The target is a short-chain alcohol dehydrogenase from the Terrabacteria group.

Target sequence: MFNINSFKLTDKVAIITGGVSGLGEYYTRAMLTVGAKVMVVSHSERDWDKIKAVAAELGGQVAFFAQNVTAEDAPQKIVNATLDQYGRIDILVNNAGRQIRHPWDEFPKEDWQKVLDLNLNSVYYLSQEVAKVMKRQGGGKIINIGSMQSYRAGKFIFPYTASKHGVVGLTKAYADALAADNIQVNALAPGYINTPMTKALQEDPVRSKEILEHIPAGHWAEPAELMGTVVFLASTASNYFTGVTIPVDGGYLLR

Starting nanobody, numbered sequentially along the chain: QLQLVESGGGLVQPGGSLRLSCEASGFAISDYFAGWYRQAPGKQRELVAFIAASGRAFYADSVKGRFTISRDNAKNTVYLQMNSLRPEDTAIYYCATISKSNKYVSQENMYWGKGTPVTVSS

Here is the predicted structure of the unmutated complex.
């Protein structure tokens, strides 16, 4: 029977790539708030002290694993570290990603490859190894982080746009392949979110006005406004929801 | 021997002030995150305030603007200045720490003091 406990993740174990900074911090907060144990994965310890403070604030359990997700052996290392710490894997949030900006006719091949390796290839390979664990456990939830560039073009970010469209494709493919194993695979596509990373864009008077005119809600969202969707997708409340990308965009895609 | 010793608790009237101290021994508090938690009878232990090794402070919403956490590294001590006290602040107050280098955080792996009682009543 459905009730408020359908959204609780008590004793569930979540891996969050890029979970120490930016929007990843808020996905980590969301998981901790509803009782999940979290493994945050990042190549840098720079922001780990902030995540410790978050866990102390919320009374949750969080562990850190330093790993570049694009390394050849990263999927096995991340799975092994998580199993060593918590004994299971219930939720994967594929959040690590980046943009590199160049004019379309000046994109270096190496920068194209870096973006695809991080935003697309790492999602595929980590999901593959995590899904093997979930299959043995009888189920799980995989949540990929898309973008408005999963739907629309973006100037100067060709490989980012390709990778975020590709993540929607991976979401569908894994959802179809894993449904019989009780593994749901979905994506969350953030709109324009107020973060330190987007500060320069917000302060550009021409670009900011163009963006705001495209958002029916009339404002940039706060990062906390993504937390409910990631909890829903991680929880039993979404058990019949698979292969779907949910925009959280204040209506941006309507225009 | 690693110890946290809280002091400064007691009985105070509503609107009054208290300053709690947590003196650490056996380790340098500058290398630790430290915080104050409280537990009222029949309730769960809850965070009151937390100070990172960097000095950045975090507060529960119920105490923002009334309580201030600080640290004196030379005295190896963490303080909680509690102003405008209310009956709802009545609890046993605990000091707790965790190493800034720890890769795993839970309340079970924090180091806890024995607590100091605070009673706010007219």
């Amino acid at each position: 029977m459905f009730n408020i406990n359908s959204f609780k993740l008590t004793d569930k174990v979540a891996i969050i790539t890029g979970g120490v900074s930016g929007l990843g911090e808020y996905y980590t907060r969301a998981m901790l708030t509803v009782g999940a144990k979290v493994m945050v994965v990042s190549h840098s310890e720079r922001d780990w002290d902030k995540i410790k403070a978050v866990a102390a604030e919320l009374g949750g359990q969080v562990a850190f694993f330093a790993q570049n997700v694009t390394a050849e052996d990263a999927p096995q290392k991340i799975v092994n570290a998580t199993l060593d710490q918590y004994g299971r894997i219930d939720i994967l949030v594929n959040n690590a990603g980046r943009q590199i900006r160049h004019p379309w006719d000046e994109f270096p091949k190496e920068d194209w490859q870096k973006v695809l390796d991080l935003n697309l290839n790492s999602v595929y390979y980590l999901s593959q190894e995590v899904a093997k664990v979930m299959k043995r456990q009888g189920g799980g939830k995989i949540i990929n982080i898309g973008s408005m560039q999963s739907y629309r073009a973006g100037k100067f970010i060709f490989p980012y746009t390709a990778s975020k469209h590709g993540v929607v494709g991976l979401t569908k493919a894994y959802a179809d392949a894993l449904a019989a194993d009780n593994i749901q695979v979905n994506a969350l596509a953030p709109g324009y979110i107020n973060t330190p990373m987007t500060k320069a864009l917000q302060e550009d008077p021409v670009r900011s006005k163009e963006i705001l005119e495209h958002i029916p809600a009339g404002h940039w969202a706060e990062p906390a406004e993504l937390m409910g969707t990631v909890v829903f997708l991680a929880s039993t409340a979404s058990n019949y929801f698979t292969g779907v990308t949910i925009p959280v965009d204040g209506g941006y895609l309507l225009r | 021997q690693l110890q946290l010793v809280e002091s400064g608790g007691g009985l105070v009237q509503p609107g009054g002030s208290l300053r709690l101290s947590c003196e650490a021994s056996g380790f340098a508090i500058s290398d630790y995150f430290a915080g104050w938690y409280r537990q009222a009878p029949g309730k769960q232990r809850e965070l009151v305030a937390f100070i990172a090794a960097s000095g950045r402070a975090f507060y529960a919403d119920s105490v923002k603007g009334r309580f201030t956490i600080s640290r004196d590294n030379a005295k190896n001590t963490v303080y909680l200045q509690m102003n405008s006290l209310r009956p709802e602040d009545t609890a046993i107050y605990y000091c707790a720490t965790i190493s800034k280098s720890n890769k795993y955080v839970s309340q079970e792996n924090m180091y806890w003091g024995k607590g100091t009682p605070v009673t706010v009543s007219s």

All complexes described here are computer models, and the binding outcomes drawn from them are predictions rather than measurements.

## Trial 1: K103→M

After K103→M in CDR3, how well does the binder bind? About as well as before, by prediction, so the starting design remains the parent. Both residues make a backbone hydrogen bond with target F64. Methionine also rests against target W48, and binder F50 gains contact with target K52, but neither addition brings a clear benefit.

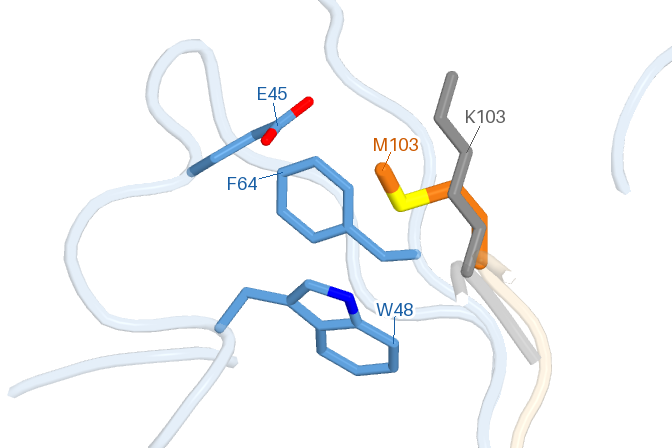
K103→M is shown near target E45, W48 and F64, with the old side chain gray, the new one orange and target residues blue. Here and below, any dashes link polar atoms that lie close in one sampled model; the text counts only contacts that most of the models share.

## Trial 2: K103→W

Does the K103→W variant bind less well than the parent? Yes, it is predicted to bind less well, and lysine stays. The parent's backbone pairs with target F64 here, whereas the variant cannot be placed reliably. A bulky ring may disturb that pairing, though there are no dependable contacts to confirm it.

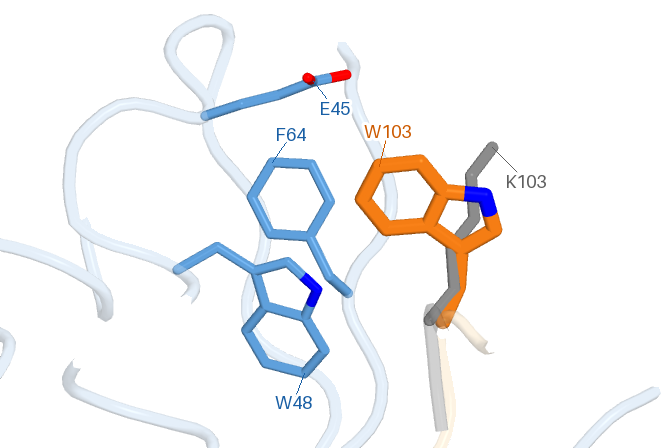
K103→W is shown with target E45, W48 and F64.

## Trial 3: V105→S

Does V105→S in CDR3 make the binder stick better? No, predicted binding worsens, and the mutation is dropped. Valine nestles against target W48, K52 and A55 while its backbone pairs with target V62. The serine variant's placement is uncertain, but a small polar side chain is plausibly a poor match for this largely nonpolar patch.

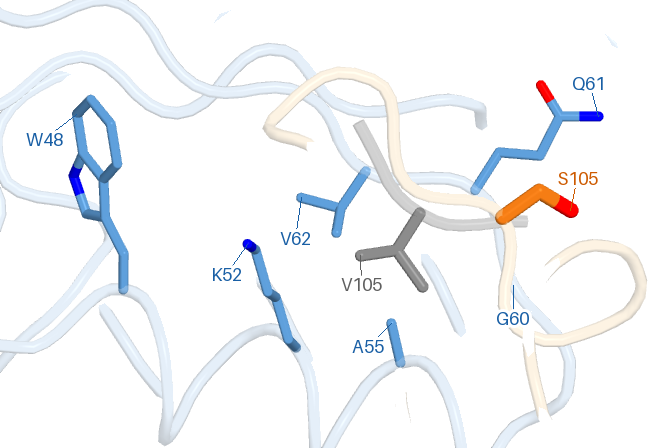
V105→S is shown among target residues including W48, K52, A55 and V62.

## Trial 4: M110→F

How does predicted affinity change with M110→F in CDR3? It rises sharply, and this variant becomes the parent. Methionine has no consistent target contact, and phenylalanine only grazes target A56. Elsewhere, binder S54 gains a hydrogen bond to target D49. The ring may help to settle the loop, but these contacts hardly explain so large a gain.

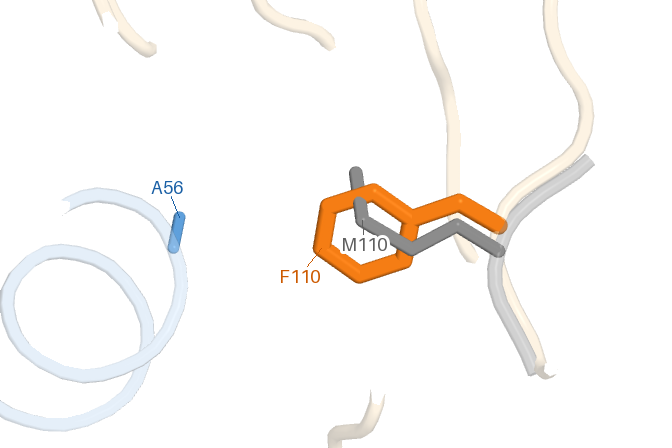
M110→F is shown beside target A56.

## Trial 5: V105→E

Is there any binding penalty from V105→E? Yes, a large one is predicted, so valine stays. In the parent, it lies against target K52 and A55 and shares a backbone hydrogen bond with target V62. The glutamate variant has no trustworthy bound arrangement. Burying a carboxylate here probably costs more than the nearby lysine can repay.

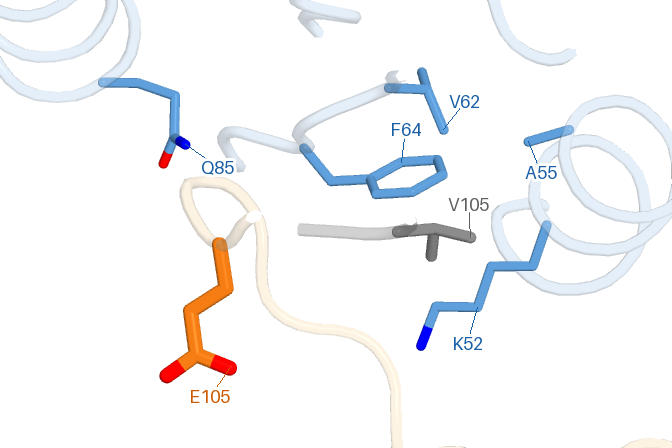
V105→E is laid onto the parent's pose near target K52, A55, V62, F64 and Q85.

## Trial 6: K103→F

How well does the binder bind after K103→F? Less well than before, the model suggests, so the parent stands. In this parent, K103 forms a salt bridge with target E45. Phenylalanine preserves the contact with target W48 and the backbone bond to target F64, but gives up the bridge. Lost charge may contribute, and the tryptophan result suggests that rings also fit poorly.

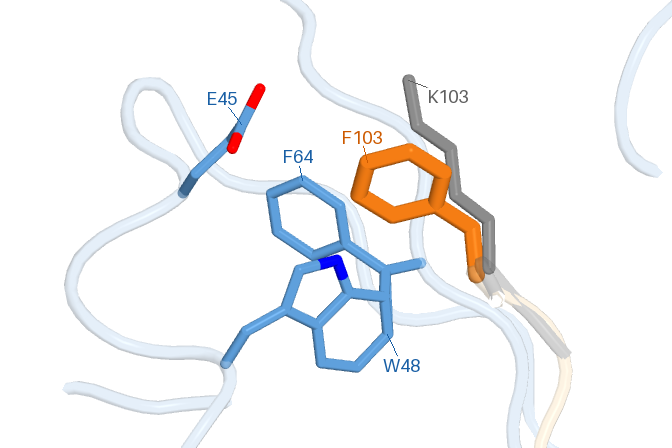
K103→F is shown with target E45, W48 and F64.

## Trial 7: F58→K

Does the variant with F58→K in CDR2 bind less well than the parent? Yes, its computed binding is weaker, and it is set aside. Phenylalanine lies across target D49, K50 and A53. Lysine instead forms a salt bridge with target E57 but approaches the like-charged target R29. Binder A52 and S54 also lose their contacts with target D49. The new bridge apparently cannot offset these costs.

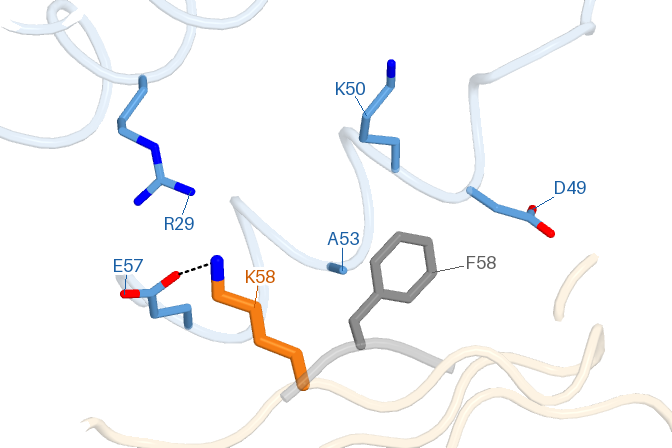
F58→K is shown with target R29, D49, K50, A53 and E57.

## Trial 8: F58→N

Does F58→N help the binder hold the target? No, predicted binding is far worse, so phenylalanine stays. Where the ring covers target D49, K50 and A53, asparagine merely brushes A53. Together with the lysine result, this suggests that the position needs a broad nonpolar face, which can lie against the carbon portions of even charged residues.

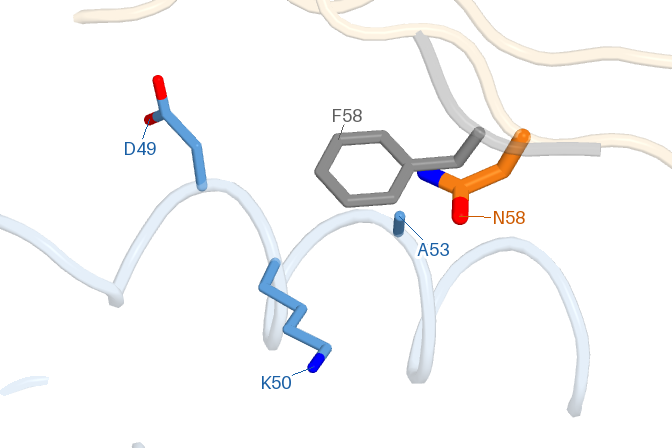
F58→N is shown with target D49, K50 and A53.

## Trial 9: N102→Y

What happens to predicted affinity with N102→Y in CDR3? It falls, and the parent is unchanged. With asparagine, this position makes a backbone hydrogen bond to target K52. With tyrosine, only a glancing contact remains. Since the lost bond involves the backbone, the larger side chain may be shifting the loop.

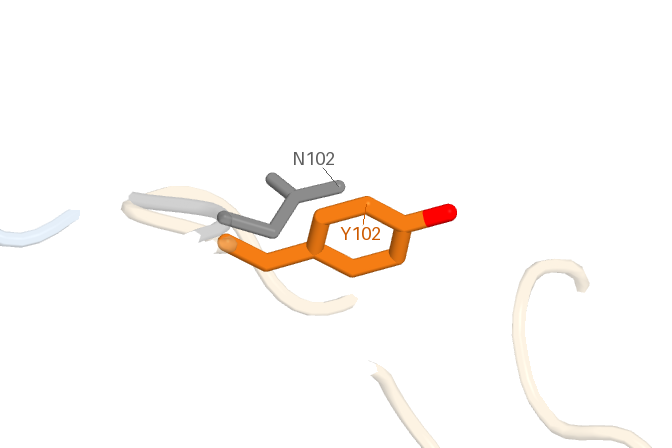
N102→Y is shown with no target residue close enough to be drawn.

## Trial 10: F33→R

Does F33→R in CDR1 carry a binding penalty? Yes, the predicted penalty is large, and the mutation is dropped. Phenylalanine sits against target D49 and K52, while the arginine variant cannot be positioned with any certainty. Repulsion from the positive target K52 is a reasonable explanation, though only an inference.

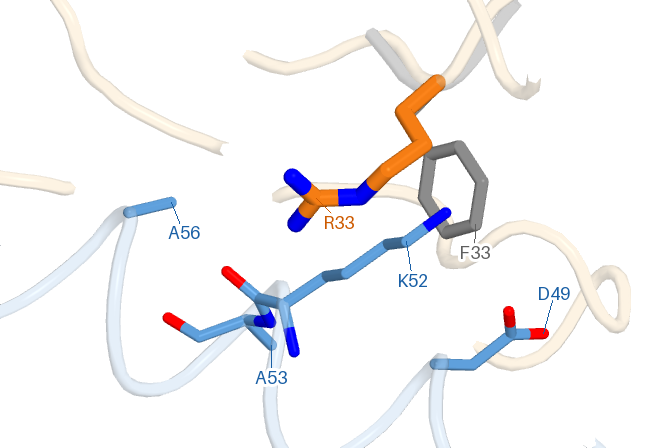
F33→R is laid onto the parent's pose near target D49, K52, A53 and A56.

## Trial 11: Y104→S

After Y104→S in CDR3, how well does the binder bind? Far less well, by prediction, so tyrosine stays. It hydrogen-bonds to target Q61 and spreads over target Q61, A63, Q85 and Y86. Serine retains only the A63 contact. Both side chains carry a hydroxyl, but serine seems to lack the reach and surface that the ring supplies.

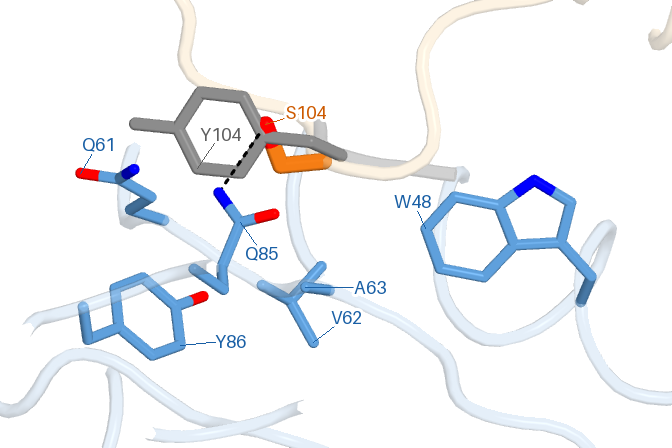
Y104→S is shown among target residues including Q61, A63, Q85 and Y86.

## Trial 12: F33→D

Does the F33→D variant bind less well than the parent? No, it is predicted to bind far better, and it becomes the parent. Aspartate trades the ring's contacts with target D49 and K52 for a salt bridge to K52, despite lying near the negative D49. Given the arginine result, the lysine's charge appears to govern this position.

Shifts elsewhere may also matter. Binder Y37 moves its hydrogen bond from the backbone of target A56 to that of A53 and meets target E57, while binder R45 bonds to the A56 backbone. Binder F50 loses contact with target A56, and binder S54 loses its bond to target D49.

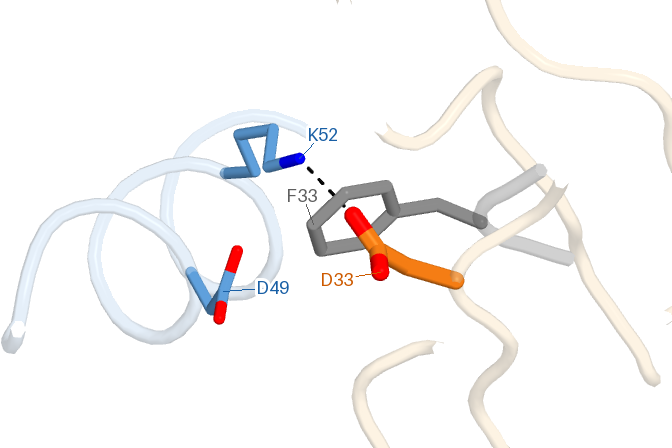
F33→D is shown with target D49 and K52.

## Trial 13: K103→R

Does K103→R make the binder stick better? No, predicted binding stays roughly where it was, and lysine is retained. Arginine keeps the salt bridge to target E45 and the backbone bond to target F64, and lies more snugly against both residues. Binder S106 loses contact with target Q61. The two flexible, positive side chains seem interchangeable here.

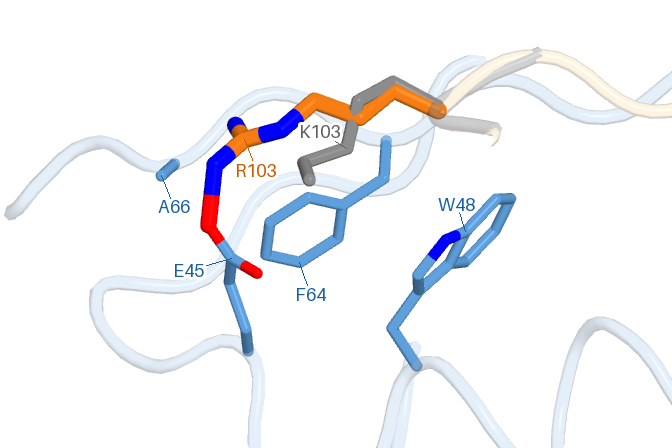
K103→R is shown with target E45, W48, F64 and A66.

## Trial 14: N102→S

How does predicted affinity respond to N102→S? It rises, and serine is carried into the new parent. Both residues make a backbone hydrogen bond to target W48, while binder F50 and S106 lose contact with target D49 and Q61, respectively. The contacts do not explain the gain. A compact side chain may suit the loop, which would also fit the tyrosine result.

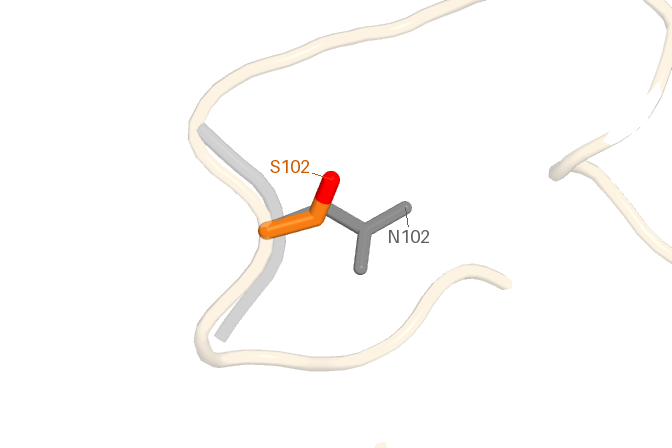
N102→S is shown with no target residue near enough to be drawn.

## Trial 15: S102→P

Is there any binding penalty from S102→P? None is predicted, and no bonus either, so serine stays. The backbone bond to target W48 survives. Binder F50, I98 and S106 gain contacts, while binder Y37, L47 and K100 lose some, and these changes may cancel. That proline does as well suggests serine's hydroxyl is dispensable.

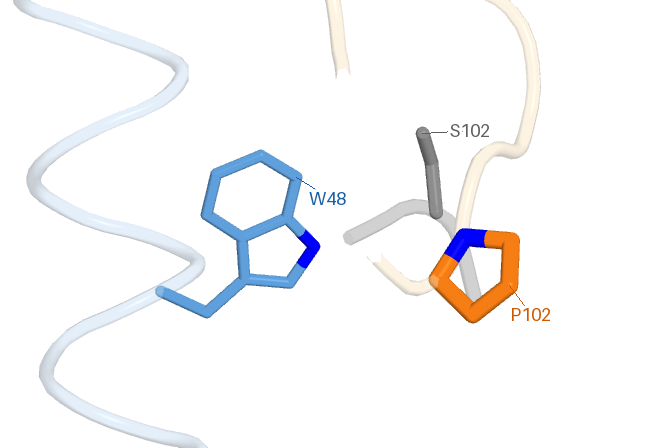
S102→P is shown beside target W48.

## Trial 16: V105→N

With V105→N, how well does the binder bind? It is expected to bind far less well, so valine stays. Asparagine keeps the backbone bond to target V62 and still meets target W48 and K52, but loses valine's close fit against target A55 and V62. As with serine and glutamate, the likely problem is a polar group in a nonpolar site.

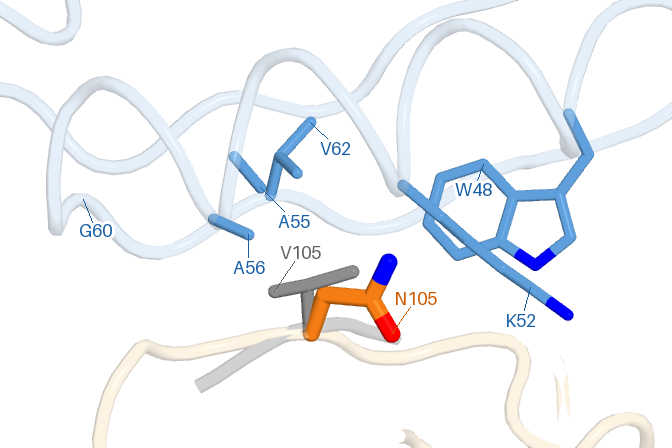
V105→N is shown among target residues including W48, K52, A55 and V62.

## Trial 17: R56→Y

Does the variant with R56→Y in CDR2 bind less well than the parent? No, it is predicted to bind about as well, and the parent is kept. Arginine forms a salt bridge with target D47. It also touches target R46 and hydrogen-bonds to its backbone, which brings like charges together. Tyrosine instead leans on target D49 and K50, while binder Y37, L47 and F50 adjust their contacts. The exchange appears roughly even.

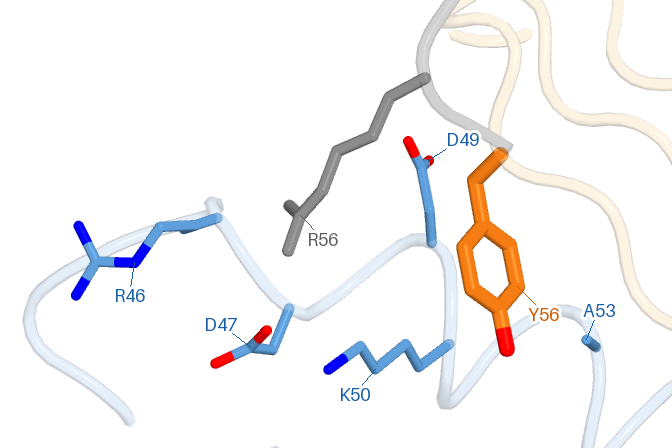
R56→Y is shown with target R46, D47, D49, K50 and A53.

## What this target wants

The best design combines F33→D, N102→S and M110→F. It is predicted to bind far better than the start, and its interface is modelled with confidence.

Final sequence: QLQLVESGGGLVQPGGSLRLSCEASGFAISDYDAGWYRQAPGKQRELVAFIAASGRAFYADSVKGRFTISRDNAKNTVYLQMNSLRPEDTAIYYCATISKSSKYVSQENFYWGKGTPVTVSS

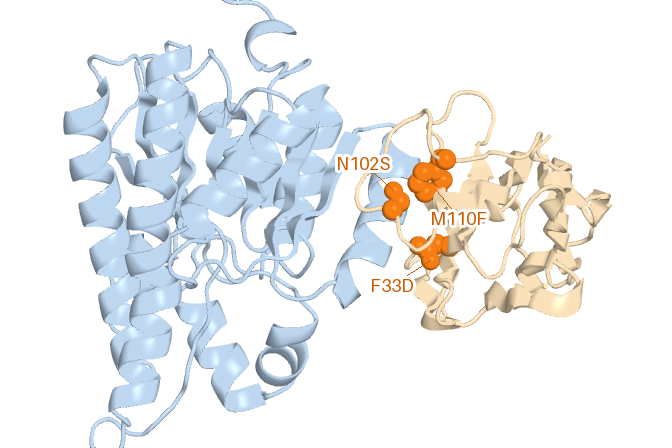
The final complex is shown with the target pale blue, the binder pale orange and the side chains that differ from the start as orange spheres.

The predictions favor a CDR3 whose backbone, at positions 103 and 105, pairs with the target strand at F64 and V62. Along that stretch, the binder does best with a broad tyrosine at 104 and a nonpolar valine at 105. Position 103 suits a long, flexible side chain: lysine and arginine can reach target E45, and methionine matches lysine in the starting design. Compact serine or proline suits 102. Phenylalanine is strongly preferred to methionine at 110, and in the final design it rests against target K52 and A56.

Facing the target's helix, the predictions favor a negative charge at binder position 33 to meet target K52, and an aromatic face at binder position 58 to cover target D49 and K50. Binder position 56 accepts either arginine or tyrosine.

The binder changes they disfavor are arginine at 33, lysine or asparagine at 58, bulky rings at 102 or 103, serine at 104, and polar or charged side chains at 105.